The target is a putative enzyme related to lactoylglutathione lyase: MTSFASVRIVTDDVDRLTAFYEHVTGLTASRPVPVFAELRTTAGTLAISSSRLTDQLYGAEVVRAADNHTVFLEFLVPDVDAEFDRLRDLEFVQEPTTMPWGNRSIVLRDPDGNLVNLFTPVTTEAALRVGLGD

The starting binder is a 119-residue nanobody: EVQLVESGGGLVQAGGSLRLSCAASGFTVSNYDMGWYRQAPGKQRVVVASIFNDGDTWYPDSVKGRFTISRDNAKNTVYLQMNSLKPEDTAVYYCAKPTVGPNSVDYHWGQGTQVTVSS

The site centres on the target's R31–V35 loop. The binder's framework Y37 and CDR3 Y107 hydrogen-bond to the backbone of target P32, while its V47, S50, P98, V100 and V105 pack around the loop's nonpolar middle. CDR2 also reaches two helical target residues, D15 and R52.

Numbering is sequential along each chain, not by an antibody scheme. All mutations are in the binder, and each variant is made from and compared with the working design, the best so far. Every structure and every change in binding here is computed, not measured.

## W58S and Y107L

With W58S and Y107L, is binding to the target tightened or loosened?

Greatly loosened, the prediction suggests. In CDR2, W58 hydrogen-bonds to target D15 and packs against D15, R31 and P34. Serine has little surface to offer, and leucine lacks the hydroxyl Y107 can offer target P32. The variant cannot be placed reliably, and neither mutation can be singled out.

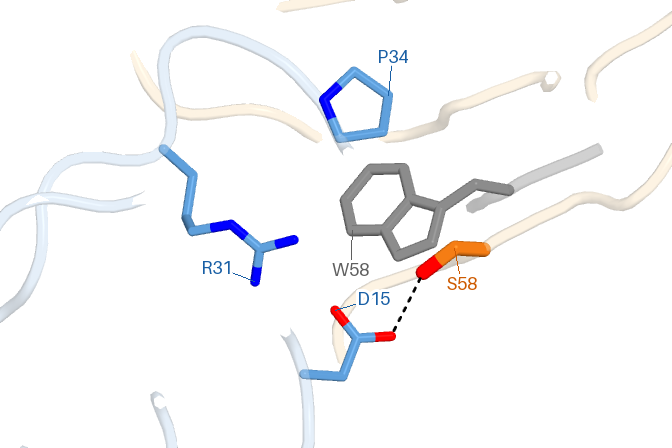
W58S is shown near target D15, R31 and P34, with the old side chain gray, the new one orange and target residues blue. Each close-up shows one of several predicted models, with close polar atoms joined by dashes; some don't hold up in repeat predictions, and the text doesn't count them.

## W58P

What does W58P do to the nanobody's binding?

It severely impairs predicted binding, leaving no dependable pose. Proline lacks both the indole NH suited to target D15 and the flat face suited to R31 and P34. It may also distort the CDR2 backbone.

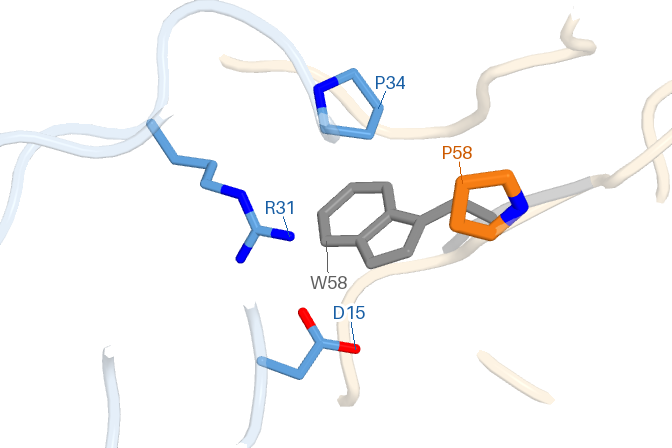
W58P is overlaid on the earlier design's pose beside target D15, R31 and P34.

## F52D and W58Q

Do F52D and W58Q compromise binding relative to the working design?

Yes, the predicted loss is large. Binder F52 lies against target V35 and R52, so this variant strips CDR2 of both aromatic rings. Aspartate could in principle pair with that arginine, but no reliable pose emerges. Lost packing at either position could be responsible.

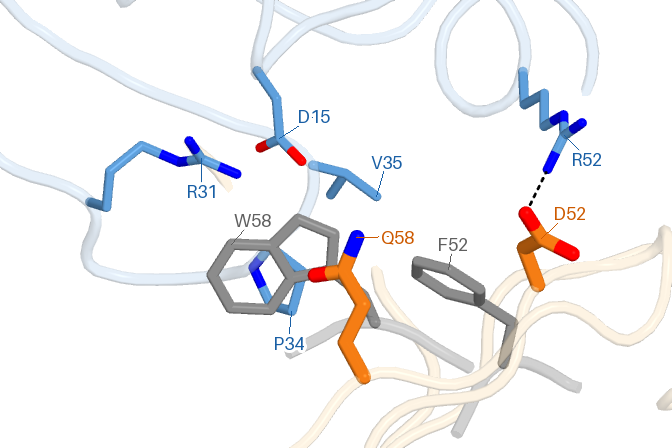
F52D and W58Q appear with target D15, R31, P34, V35 and R52.

## W58K

Does W58K tighten or loosen binding?

It is predicted to loosen it sharply, and the pose is uncertain. Lysine might seem a natural partner for target D15, but it would also bring positive charge near target R31, and a flexible chain probably replaces a broad ring poorly.

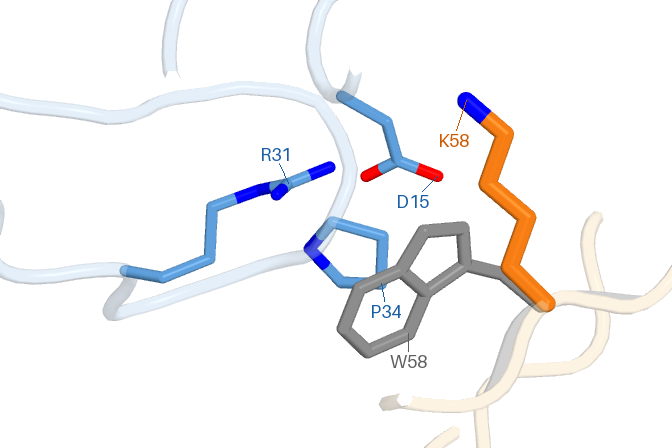
W58K is laid onto the earlier design's pose near target D15, R31 and P34.

## F52W

How does F52W affect binding?

It greatly impairs modelled binding. Tryptophan keeps the aromatic character that suits target V35 and R52, but its larger ring may not fit where phenylalanine does. Without a trustworthy pose, crowding remains an inference.

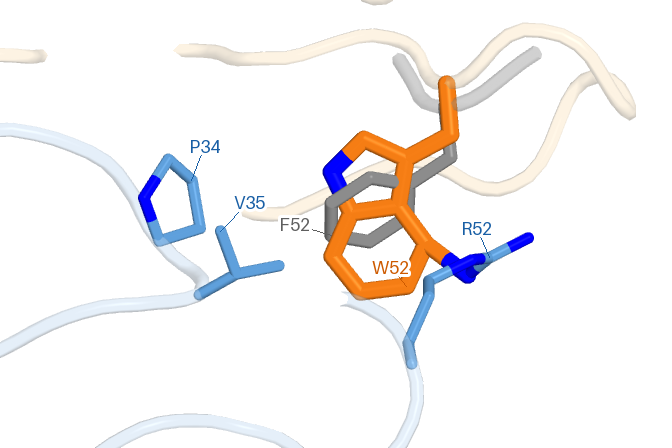
F52W is shown with target P34, V35 and R52.

## P102W

Does P102W compromise binding?

Yes, badly, according to the prediction. In CDR3, P102 only grazes target R8, F36 and Y58, so little direct contact is at stake. The variant has no settled pose; perhaps tryptophan is too bulky here or reshapes the loop.

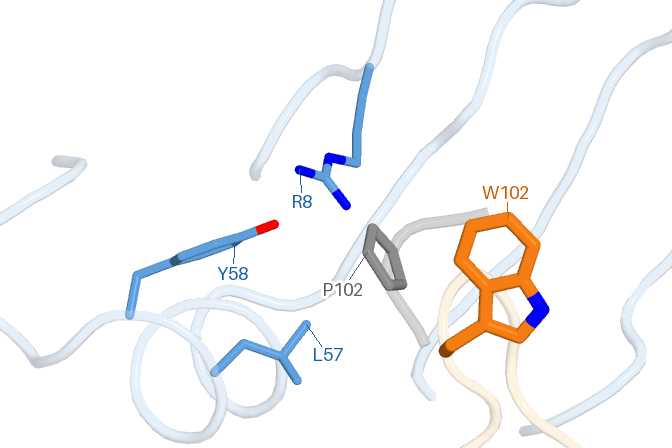
P102W is overlaid on the earlier design's pose beside target R8, L57 and Y58.

## W58Y

With W58Y, is binding tighter or looser?

Much looser, as computed, with no reliable placement. Tyrosine is aromatic and can donate a hydrogen bond, but its ring is smaller and its donor sits elsewhere. Meeting target D15, R31 and P34 together seems to require tryptophan's geometry.

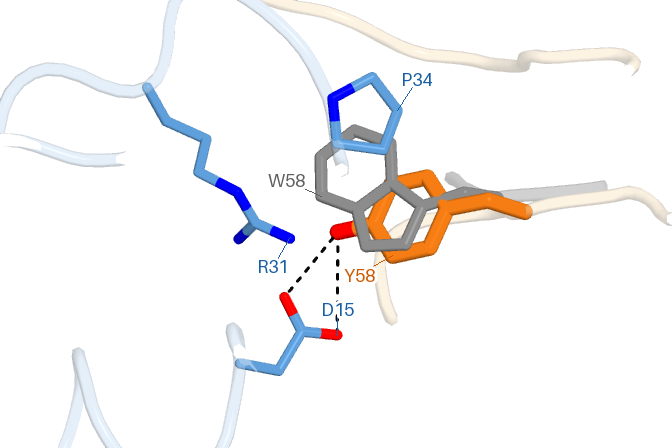
W58Y appears beside target D15, R31 and P34.

## D56Y and V105I

What do D56Y and V105I do to binding?

They strongly impair predicted binding and leave the pose unresolved. Tyrosine cannot keep the salt bridge from binder D56 to target R52, and isoleucine adds bulk where binder V105 already meets target P32 and V33. Either mutation could account for the loss.

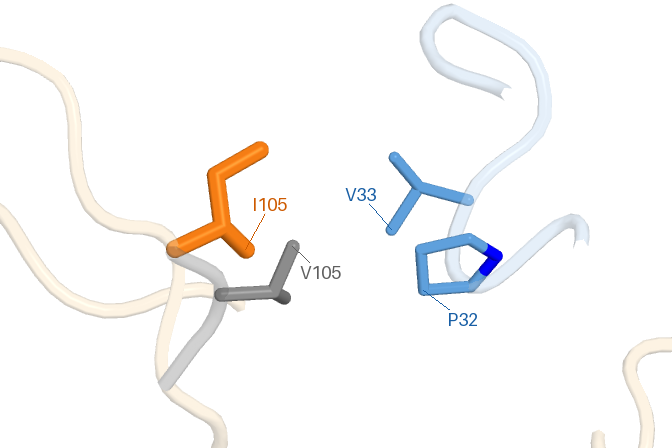
V105I is laid onto the earlier design's pose near target P32 and V33.

## Y107L

Does Y107L alone compromise binding?

Yes, predicted binding is weaker, though the drop is smaller than those above. The hydrogen bond from binder Y107 to the backbone of target P32 disappears, and leucine finds no lasting contact. Tyrosine's reach and hydroxyl probably explain the difference.

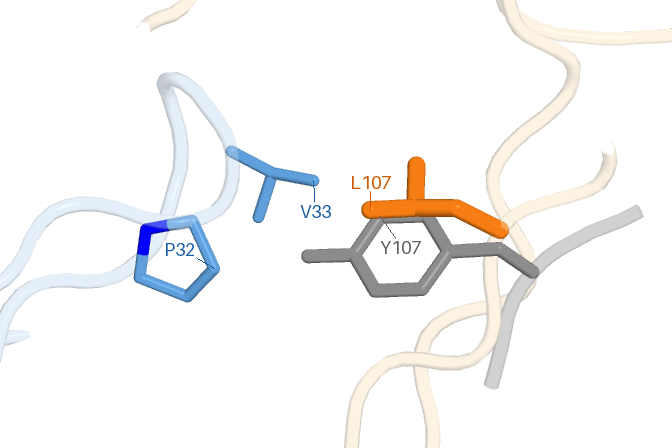
Y107L is shown with target P32 and V33.

## N53T

With N53T, is binding tightened or loosened?

Considerably loosened, by the look of the prediction. In CDR2, N53 merely brushes target Q56, and the variant lacks a dependable pose, so contacts do not explain this. Threonine's branching might disturb the turn between binder F52 and D54.

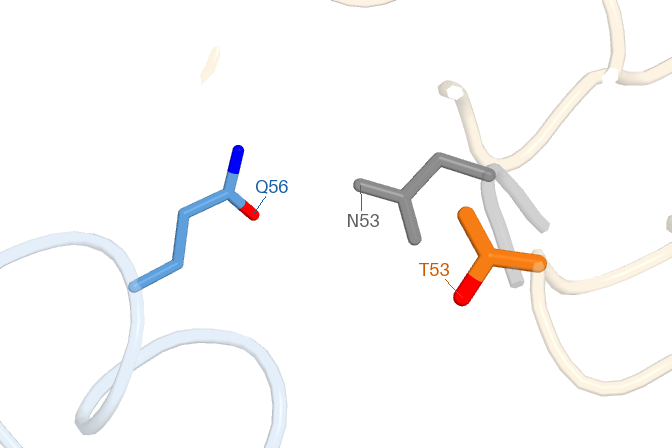
N53T appears beside target Q56.

## F52L and Y107L

How do F52L and Y107L change binding?

They are expected to impair it severely, and no clear pose is found. Y107L alone, which forfeits the bond to target P32, costs less. That suggests leucine is also a poor substitute for the flat F52 ring against target V35 and R52.

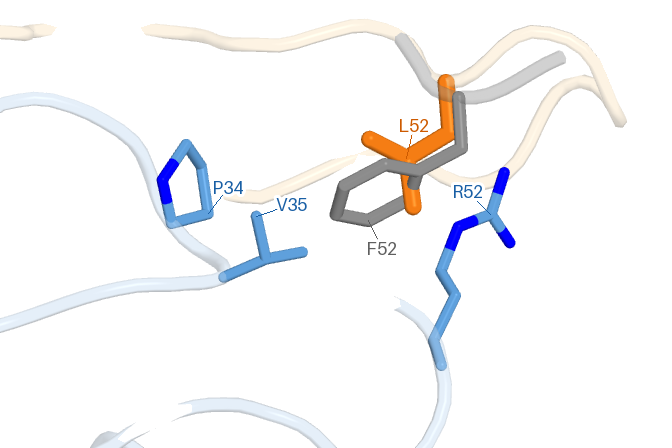
F52L is shown near target P34, V35 and R52.

## P102L and N103D

Do P102L and N103D compromise binding?

No, they are a predicted improvement, and both join the working design. Where proline made only glancing contact, L102 packs against target R8, L57 and Y58, and its backbone hydrogen-bonds to R8. Binder N103 had no steady partner, whereas D103 lightly touches that arginine, whose charge it complements. The contacts point to leucine, but this variant does not isolate it.

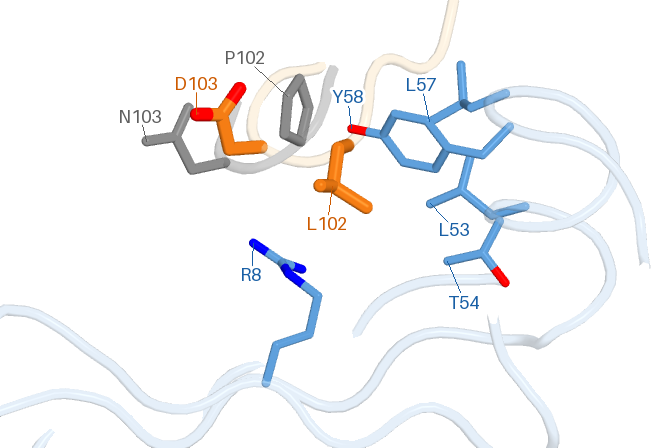
P102L and N103D appear with target R8, L53, T54, L57 and Y58.

## G101R and L102I

Do G101R and L102I tighten or loosen binding?

They loosen modelled binding drastically, leaving the pose in doubt. Arginine puts a long, charged chain where binder G101 skims the nonpolar target residues L53 and L57. Isoleucine branches nearer the backbone than leucine and might upset the fit against target R8, L57 and Y58. The two effects cannot be separated.

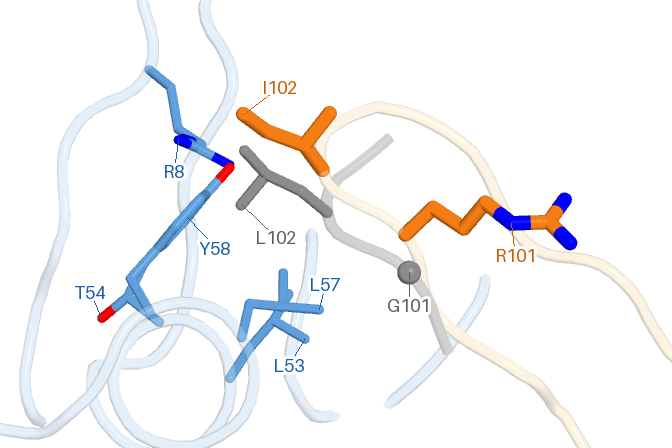
G101R and L102I are shown with target R8, L53, T54, L57 and Y58.

## F52T

What does F52T do to binding?

It heavily impairs computed binding, with no reliable pose. Threonine is probably too short to cover target V35 and R52. Since tryptophan also fares badly, the position seems to favor phenylalanine's particular size and shape.

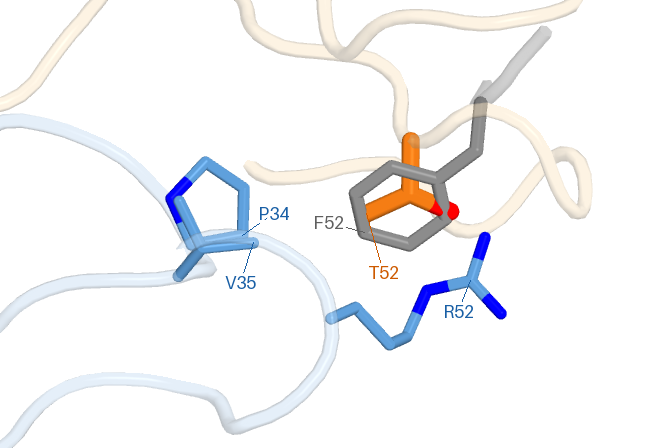
F52T appears beside target P34, V35 and R52.

## D103N and Y107L

Do D103N and Y107L compromise binding relative to the working design?

Yes, by a wide predicted margin, and the placement is uncertain. Restoring asparagine removes a negative charge near target R8, while leucine gives up the bond to target P32. Because Y107L is already costly alone, this does not establish that position 103 needs a charge.

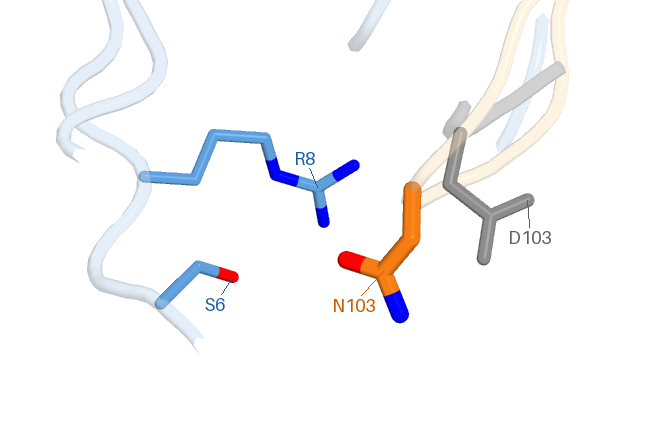
D103N is shown near target S6 and R8.

## G101H

With G101H, is binding tightened or loosened?

Tightened, the prediction indicates, so the working design takes on H101. Like glycine, histidine only skims target L53 and L57, leaving the gain unexplained by contacts. Replacing a flexible glycine may steady CDR3.

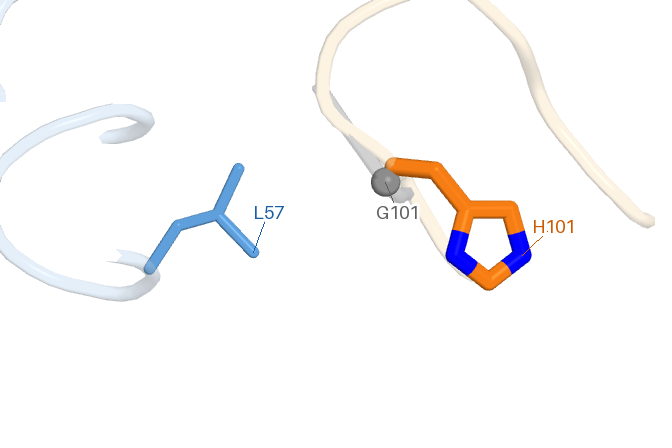
G101H appears beside target L57.

## S50Y

How does S50Y affect binding?

It enhances predicted binding and is carried forward. In CDR2, serine meets only target P34, while tyrosine covers V33 as well, plausibly filling spare room beside the nonpolar loop. CDR3 contacts shift too: binder V100 and V105 gain packing against target F36, while binder P98 loses its packing against target V33.

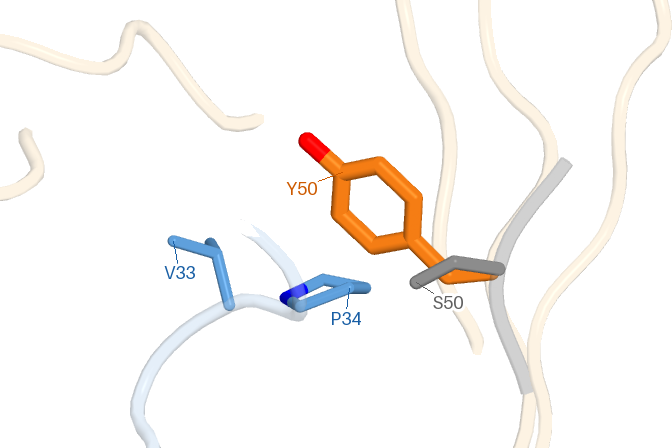
S50Y is shown with target V33 and P34.

## D103S

Does D103S compromise binding?

No, it roughly matches the working design in predicted binding, so D103 stays. Aspartate now lightly touches target R8, F36 and E38, whereas serine hydrogen-bonds to R8. The new bond may offset the lost charge, or the position may simply be tolerant.

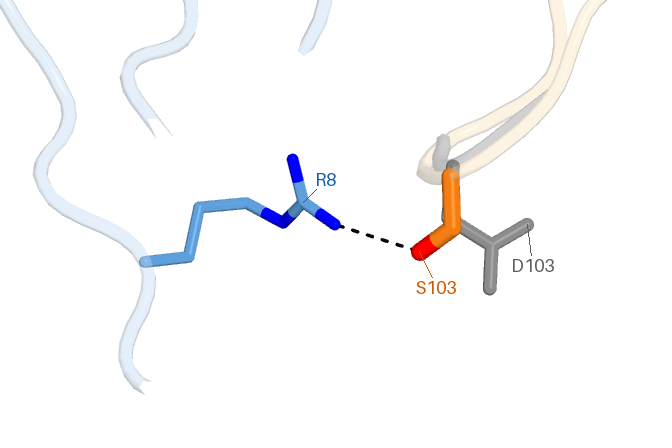
D103S appears beside target R8.

## The design and its target

The best design overall carries S50Y, G101H, P102L and N103D, and is predicted to bind far better than the start, with a confidently modelled interface: EVQLVESGGGLVQAGGSLRLSCAASGFTVSNYDMGWYRQAPGKQRVVVAYIFNDGDTWYPDSVKGRFTISRDNAKNTVYLQMNSLKPEDTAVYYCAKPTVHLDSVDYHWGQGTQVTVSS

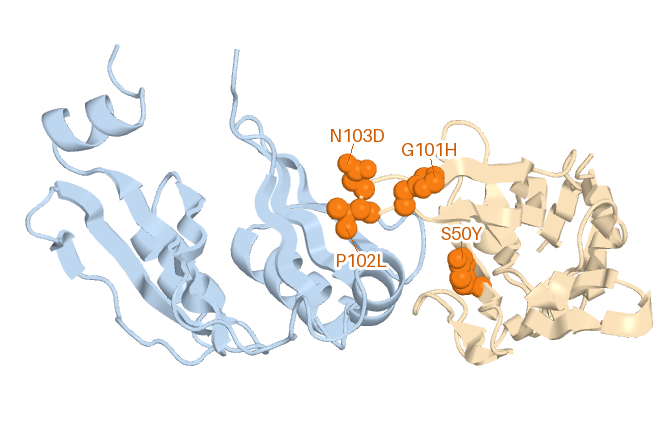
The whole complex shows the target in pale blue, the binder in pale orange and side chains that differ from the start as orange spheres.

The predictions favor surrounding the target's P32–F36 stretch with nonpolar surface, supplied by binder Y50, F52, V100 and V105, while tyrosines at 37 and 107 hydrogen-bond to its backbone. In CDR2 they favor tryptophan at 58 against target D15, R31 and P34, phenylalanine specifically at 52, and keeping the aspartates at 54 and 56 that pair with target R52, though neither is tested alone. In CDR3 they favor histidine at 101 and leucine at 102, the latter against target R8, L57 and Y58, with aspartate or serine at 103.

They argue against replacing binder W58 or F52, even with another aromatic, and against threonine at 53, tryptophan at 102 or leucine at 107. The predicted gains come from building out positions with little contact while leaving the established aromatic contacts intact.